# A minibinder for a bacterial Holliday junction resolvase

The target was a bacterial Holliday junction resolvase.

Target sequence: MSSRNKAKGTRFETDVVNFINENKPYNVERRALSGANDKGDIIGVPDFALECKNVKDWSKQLGAFVQEAEIEAGNAGVPFGAVVIKKRNSNTSRSYVVMSLEKFVELMP

Starting binder sequence: NAEEYKKRALTHKELLQLMRARMALYHAIEANKGRLKTLADFEALFREVFDEAKKKLNADLIEAYREQLYEEALAYWEKMR

Predicted structure:
Amino acid sequence: MSSRNKAKGTRFETDVVNFINENKPYNVERRALSGANDKGDIIGVPDFALECKNVKDWSKQLGAFVQEAEIEAGNAGVPFGAVVIKKRNSNTSRSYVVMSLEKFVELMP
Amino acid sequence: NAEEYKKRALTHKELLQLMRARMALYHAIEANKGRLKTLADFEALFREVFDEAKKKLNADLIEAYREQLYEEALAYWEKMR
Repeated sequence: MSSRNKAKGTRFETDVVNFINENKPYNVERRALSGANDKGDIIGVPDFALECKNVKDWSKQLGAFVQEAEIEAGNAGVPFGAVVIKKRNSNTSRSYVVMSLEKFVELMP
Repeated sequence: NAEEYKKRALTHKELLQLMRARMALYHAIEANKGRLKTLADFEALFREVFDEAKKKLNADLIEAYREQLYEEALAYWEKMR
């Protein structure tokens, strides 16, 4: 992975963290290190493991990204995993959040 | 068996139960923001909401996680105030 692509992903993660902290009274942070038991990119969102993706062909990989987020939720001991996908040429607030319909229905009140 | 819940990984359904209790606490704190002036005010609200959550959810599980839910709710209130 090129340094430019890694930096682009890191900036997106930071932007997501900042947006959440600006809108919710959490103390959300980027996870500094991932290992074999990956728990998601972002620490401190109640009940969610979030995986951030800033990639061109995300639609072709959506199933794999959602599965990755669900595995990370299991590793983190939280009920939900979701993927936060950068919308091209848009501010971070317009990013997509993707999860399975099954999990979304469980989330509903 | 409250102690048994703390000895193992929780199931998905149990994690949902804790989420429901947590969100009830957060919503109540938000709704009462201007009235929560002291720790005593917060603790009275916590007890009321926590007891209601036990009635609606798995009481043994919710009770097992009382301390965690309390600390999370306290941190939420302090961050928001």

All structures and binding effects described here were computed, not measured.

## Binder helices 2 and 4

The first variant was L15F/M80I. Binder L15, in helix 2, lay against the target's G77–V78–P79 loop, and M80, in helix 4, against target P25. Predicted affinity fell relative to the starting design, which remained the reference, the best design so far. No reliable bound arrangement emerged. A rigid ring or a β-branched side chain may have fitted poorly where a more pliable one had been.

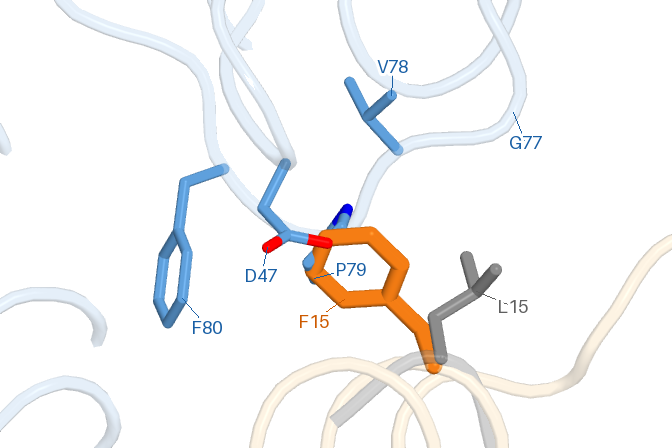
L15F laid onto the earlier design's pose near target G77, V78 and P79, with the old side chain gray, the new one orange and target residues blue. Dashes in these pictures mark polar contacts in a single prediction; only those that persist from model to model count as bonds in the text.

R20L/R22Y replaced two helix 2 arginines: R20 hydrogen-bonded to the backbone of target E106, L107 and M108, and R22 formed a salt bridge with target D47. Modelled binding went down, and the pair was dropped. The binder's placement became uncertain, plausibly because leucine cannot donate side-chain hydrogen bonds and tyrosine lacks a positive charge.

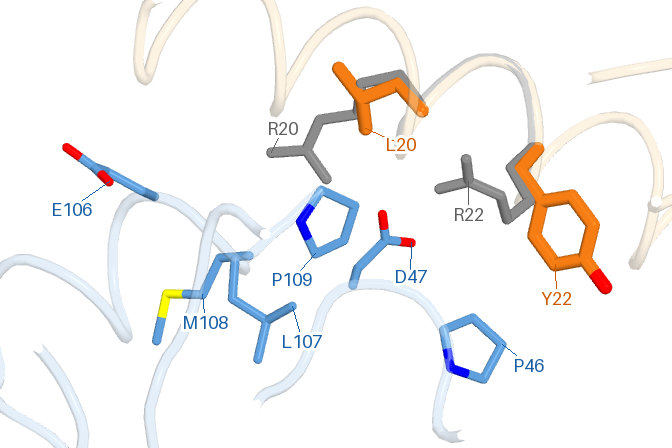
R20L/R22Y laid onto the earlier design's pose near target D47, E106, L107 and M108.

L15I/Y76F altered the contact with the target's G77–P79 loop, along with binder Y76, which rested on target P25 and Y26. The prediction judged it detrimental, and it was discarded. With no dependable complex to inspect, the added branching at 15 and the missing hydroxyl at 76 were both suspects.

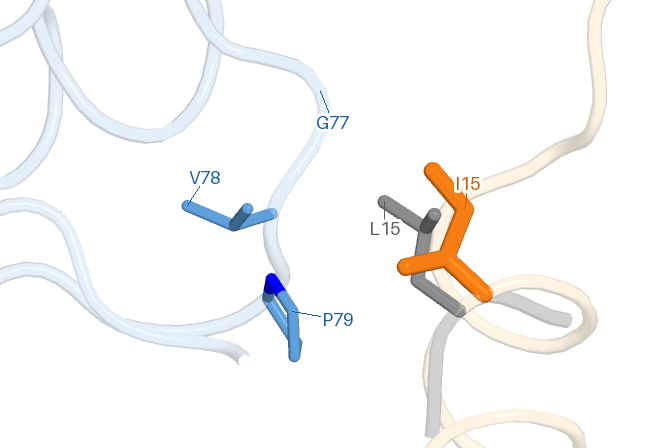
L15I beside target G77, V78 and P79.

R22K/M80R changed the partners of target D47 and P25, respectively. In predicted binding this was a setback, and the reference stood. The model found no convincing docking. Lysine keeps the charge but lacks arginine's reach and forked hydrogen bonding, though the new charge at 80 might also have contributed.

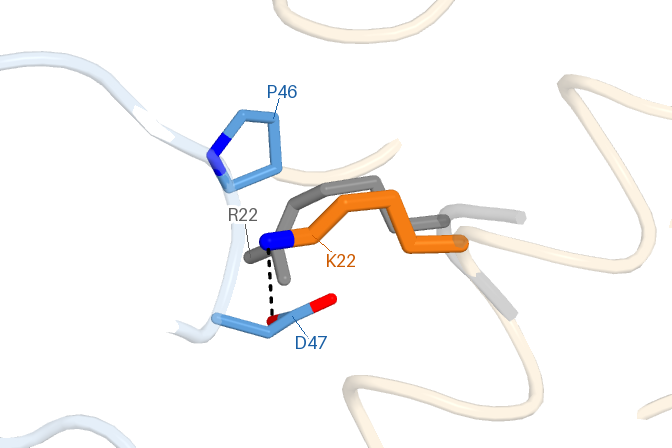
R22K near target P46 and D47.

L16R replaced a binder leucine nestled against target P79, F80 and E106. It seemed to hurt modelled binding and was not kept. The binding mode was no longer well defined. Despite the nearby glutamate, a long, charged side chain probably suited this largely nonpolar patch poorly.

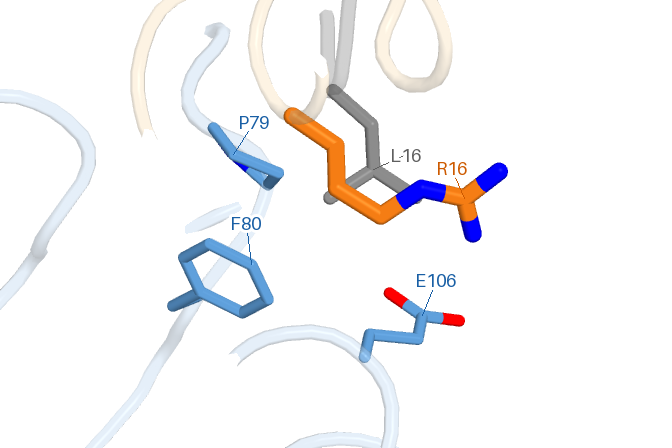
L16R beside target P79, F80 and E106.

## The target's P25 and F80 surfaces

M80R next appeared alone, replacing the methionine on target P25. The model expected essentially unaltered binding, so the reference stayed. Arginine still touched the proline, presumably through its aliphatic stem. That tolerance pointed to R22K as the likelier liability in the earlier pair.

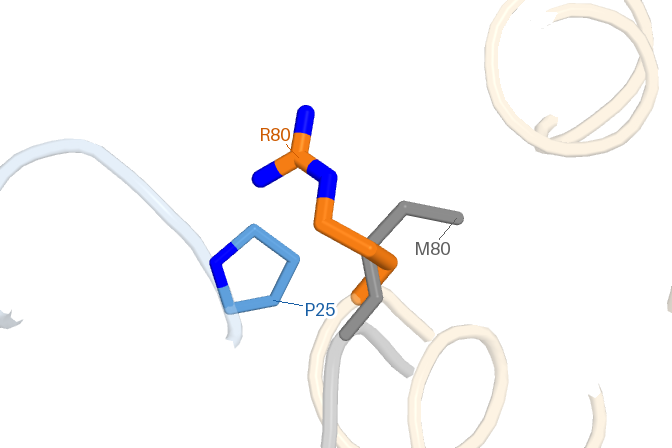
M80R beside target P25.

M19F/M80A changed the same position together with binder M19, which lay across target D47 and F80. Predicted affinity increased, and this variant became the reference. F19 kept both neighbours and reached target L107, while A80 still met P25. Binder R20 lost its hydrogen bonds to the target's L107 and M108 backbone. The aromatic ring probably filled the hydrophobic surface better, although neither replacement was tried alone.

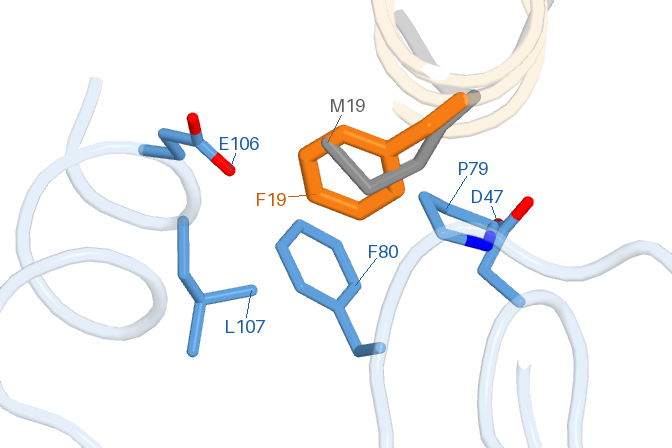
M19F among target D47, F80 and L107.

L16V/L18V shortened two helix 2 leucines. L16 had packed against target P79, F80 and E106, whereas L18 had no consistent partner on the target. Modelled binding went up, and both valines were carried forward. V16 only grazed its old neighbours, V18 stayed off the target, and binder R20 regained its bond to the target's M108 backbone. A smaller residue beside F19 may have let the helix settle, but the contacts did not clearly explain the gain.

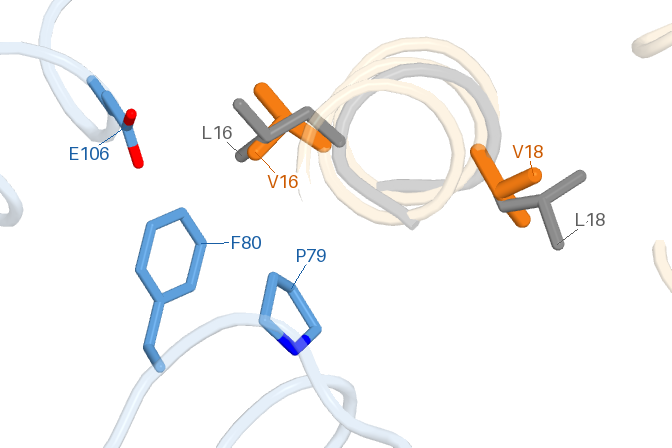
L16V/L18V, with target P79, F80 and E106.

## Target D47 and the C-terminal segment

R22H replaced the binder arginine paired with target D47. The computed verdict was strongly detrimental, and the arginine stayed. No trustworthy complex was obtained. Histidine is shorter and mostly neutral, so it probably could not sustain the salt bridge. As a single replacement, this was the clearest evidence that R22 mattered.

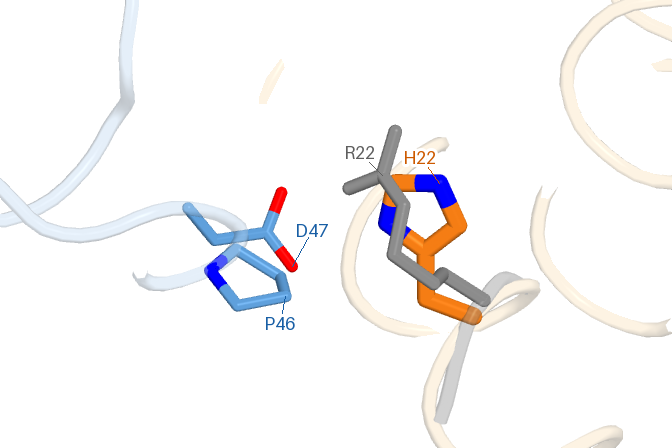
R22H near target P46 and D47.

V16L/Y26H/Y76L restored leucine where V16 skimmed target P79, F80 and E106, and replaced two binder tyrosines: Y26, on target P46, and Y76, on target P25 and Y26. This was a large predicted setback, and none was retained. The binder had no settled position. Losing two broad rings could have weakened that end of the interface, or leucine may have crowded F19.

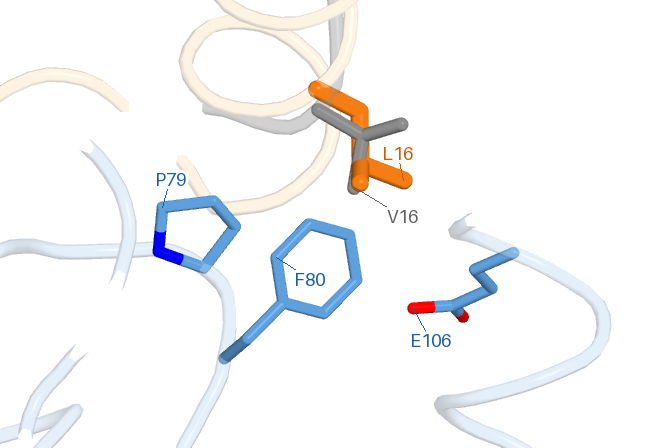
V16L beside target P79, F80 and E106.

R20M/E30K/Y76F changed the binder arginine bonded to the backbone of target E106 and M108, a glutamate that brushed target P25, and the tyrosine on target P25 and Y26. It seemed to hurt modelled binding badly and was set aside. The docking was unreliable, leaving the cause open among a lost hydrogen-bond donor, a reversed charge and a missing hydroxyl.

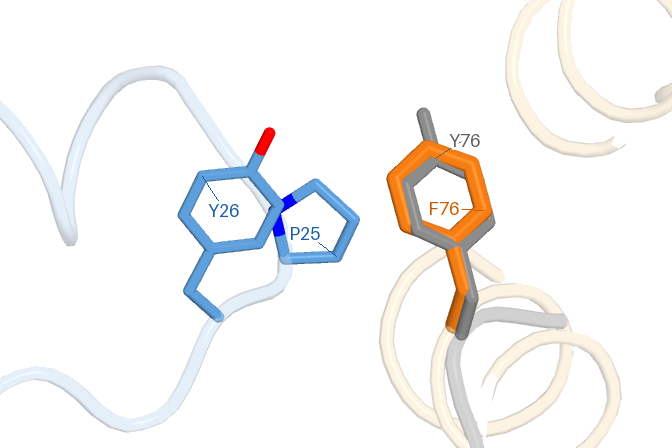
Y76F beside target P25 and Y26.

R20H alone replaced that same arginine at the target's E106 and M108 backbone. The model expected improved binding, and this became the reference. H20 kept the E106 backbone bond and packed against target L107. Binder V16 now sat firmly on target F80 and E106, and binder H12 gained a bond to the target's P79 backbone. A compact ring that could still hydrogen-bond, unlike the leucine and methionine tried earlier, may have let helix 2 seat more snugly.

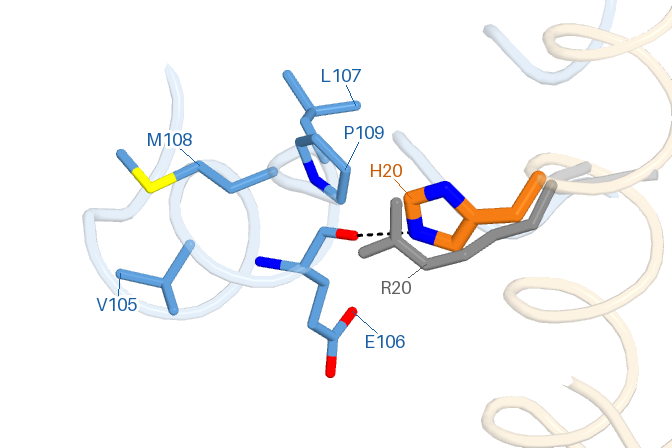
R20H beside target E106, L107 and M108.

## The target's loops and the binder's periphery

L15K/I29A replaced the leucine on target G77, V78 and P79, plus a binder isoleucine with no lasting target contact. Predicted affinity roughly matched the reference, which was kept. K15 touched G77 and P79 but not V78. Binder H12 lost its P79 backbone bond, while binder Y26 regained target P46. Lysine's methylenes apparently stood in adequately for leucine.

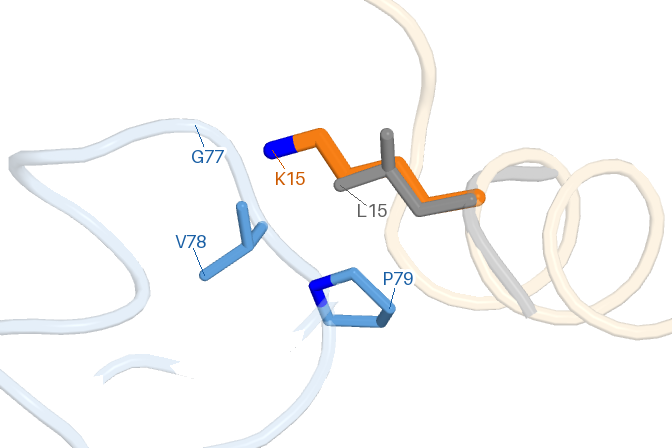
L15K beside target G77, V78 and P79.

A2P/Q68E changed residues in binder helices 1 and 4, neither in regular contact with the target. Modelled binding was flat, and the pair was not adopted. Both positions stayed clear of the interface. The bond from binder H12 to the target's P79 backbone disappeared again, suggesting that it contributed little.

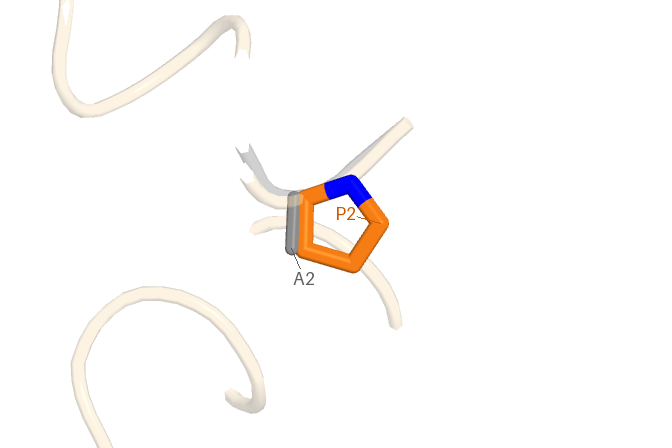
A2P, with no target residue close enough to draw.

L15I/E30Q/Y76V altered the leucine on the target's G77–P79 loop, the glutamate just reaching target P25, and the tyrosine on target P25 and Y26. The prediction was sharply detrimental, leaving the reference in place. No credible bound structure resulted. Valine could hardly cover the surface that tyrosine had, but isoleucine at 15 had also featured in an earlier loss, so blame could not be assigned.

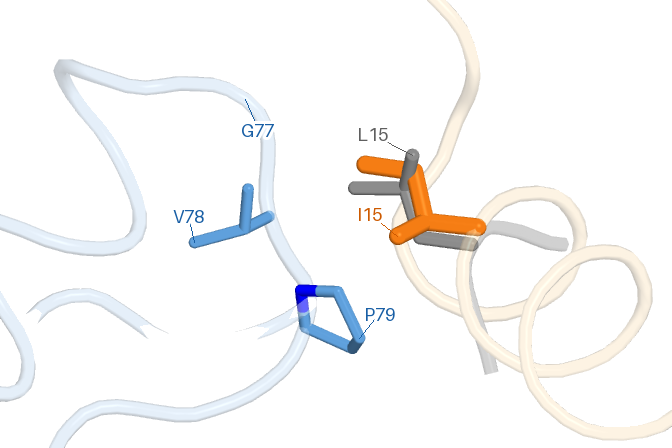
L15I near target G77, V78 and P79.

V16Y/Y26I/E30L replaced binder V16, on target F80 and E106; binder Y26, by then resting on the target's own Y26; and binder E30, at the fringe of target P25. It was a major setback in predicted binding and was rejected. The model could not place the binder with any certainty. Tyrosine may have been too large at 16, and isoleucine removed an aromatic contact at 26.

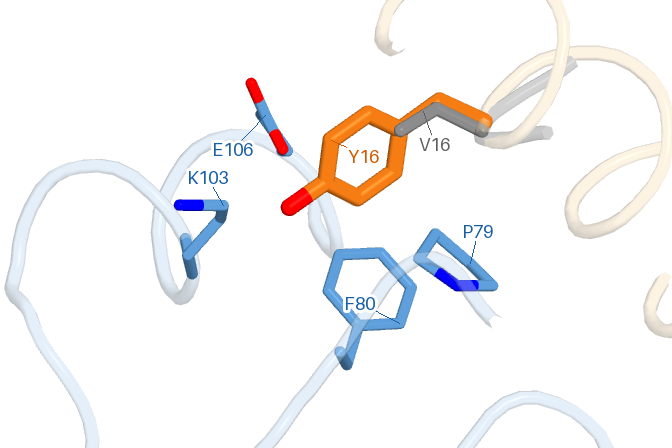
V16Y laid onto the earlier design's pose near target P79, F80, K103 and E106.

A9P/L15K/D51E again replaced the leucine on target G77, V78 and P79, now with a binder loop alanine and a helix 3 aspartate, neither of which engaged the target. It seemed to help modelled binding, and all three were carried forward. K15 lay on G77 and P79, while P9 and E51 stayed off the target. Binder K79 picked up target N27, and binder H12 lost its P79 backbone bond. Since L15K had been part of a neutral pair, the gain may have been indirect, perhaps from proline stiffening the loop or glutamate favoring the helix.

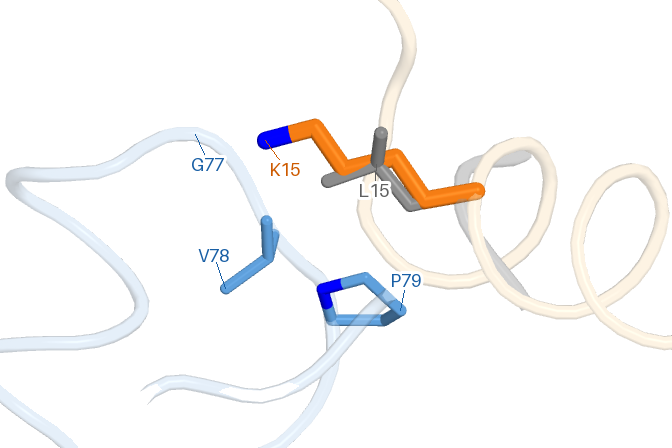
L15K against target G77, V78 and P79.

Y26F removed the hydroxyl from the binder tyrosine lying on target Y26. The model expected about the same binding, and the reference kept its tyrosine. Phenylalanine made the same contact, suggesting that the ring mattered more than the hydroxyl.

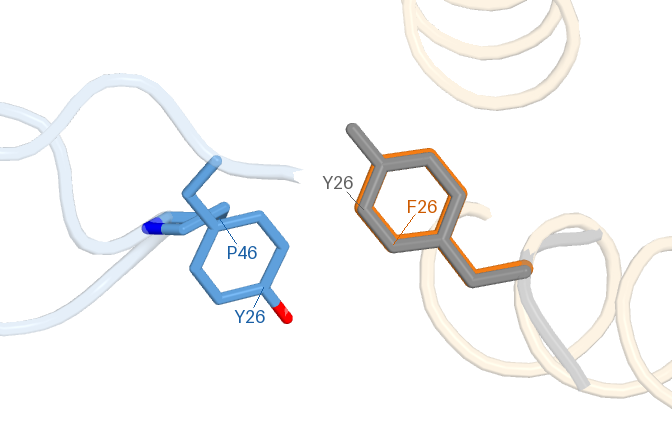
Binder Y26F near target Y26 and P46.

I29A by itself shortened the helix 2 isoleucine that had no persistent target contact. Predicted affinity matched the reference, and the replacement was not kept. Alanine also stayed off the target, consistent with a position contributing little to binding.

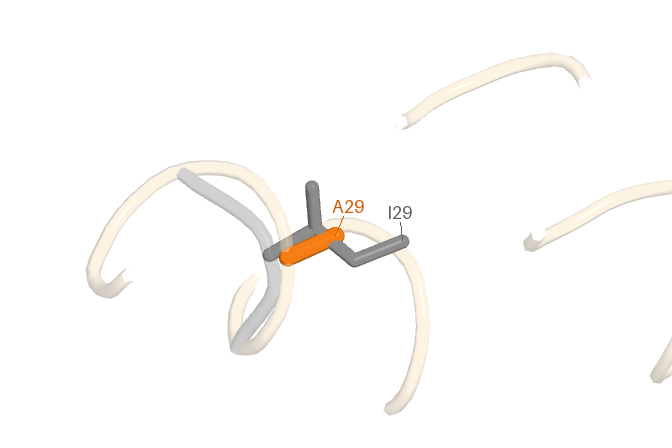
I29A, with no target residue close enough to draw.

## The interface as a whole

The best design was the A9P/L15K/D51E variant, which also carried L16V, L18V, M19F, R20H and M80A. Its interface was confidently modelled, and its predicted binding was far better than that of the starting design.

Final binder sequence: NAEEYKKRPLTHKEKVQVFHARMALYHAIEANKGRLKTLADFEALFREVFEEAKKKLNADLIEAYREQLYEEALAYWEKAR

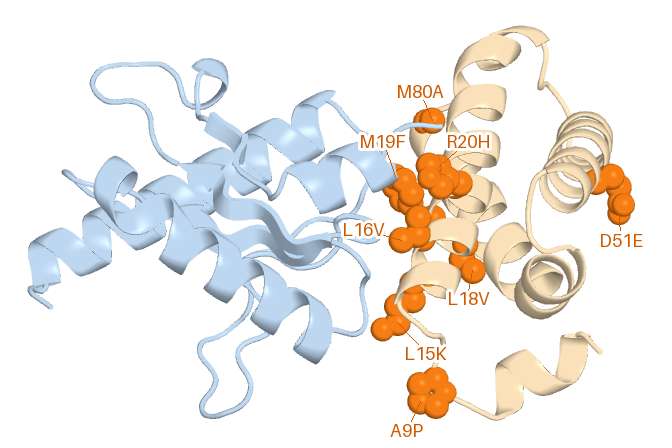
The final complex, with the target pale blue, the binder pale orange and side chains that differ from the start as orange spheres.

The predictions favor a binder whose helix 2 covers the target's F80 and L107 surface, with a polar anchor on either side. One anchor is arginine at 22, paired with target D47. The other is a compact hydrogen-bonding residue at 20, where histidine met the target's E106 backbone and outdid arginine. Between them, the favored combination is phenylalanine at 19 and a small nonpolar valine at 16, though each arrived with a second replacement. Binder H12, never varied, packed on target P79, K103 and E106 and hydrogen-bonded to E106.

Along the target's G77–P79 loop, binder position 15 accepted leucine or lysine. Near target P25 and Y26, the predictions favor keeping an aromatic ring at binder 26 and tyrosine at 76, although 76 was only ever changed in combination. Binder K79 added a hydrogen bond to target N27, while position 80 tolerated methionine, arginine or alanine.

The clearest things to avoid are histidine in place of R22, probably lysine there too, and arginine at 16. On weaker evidence from combined replacements, the predictions also disfavor tyrosine at 16, isoleucine or phenylalanine at 15, and side chains at 20 that cannot donate a hydrogen bond.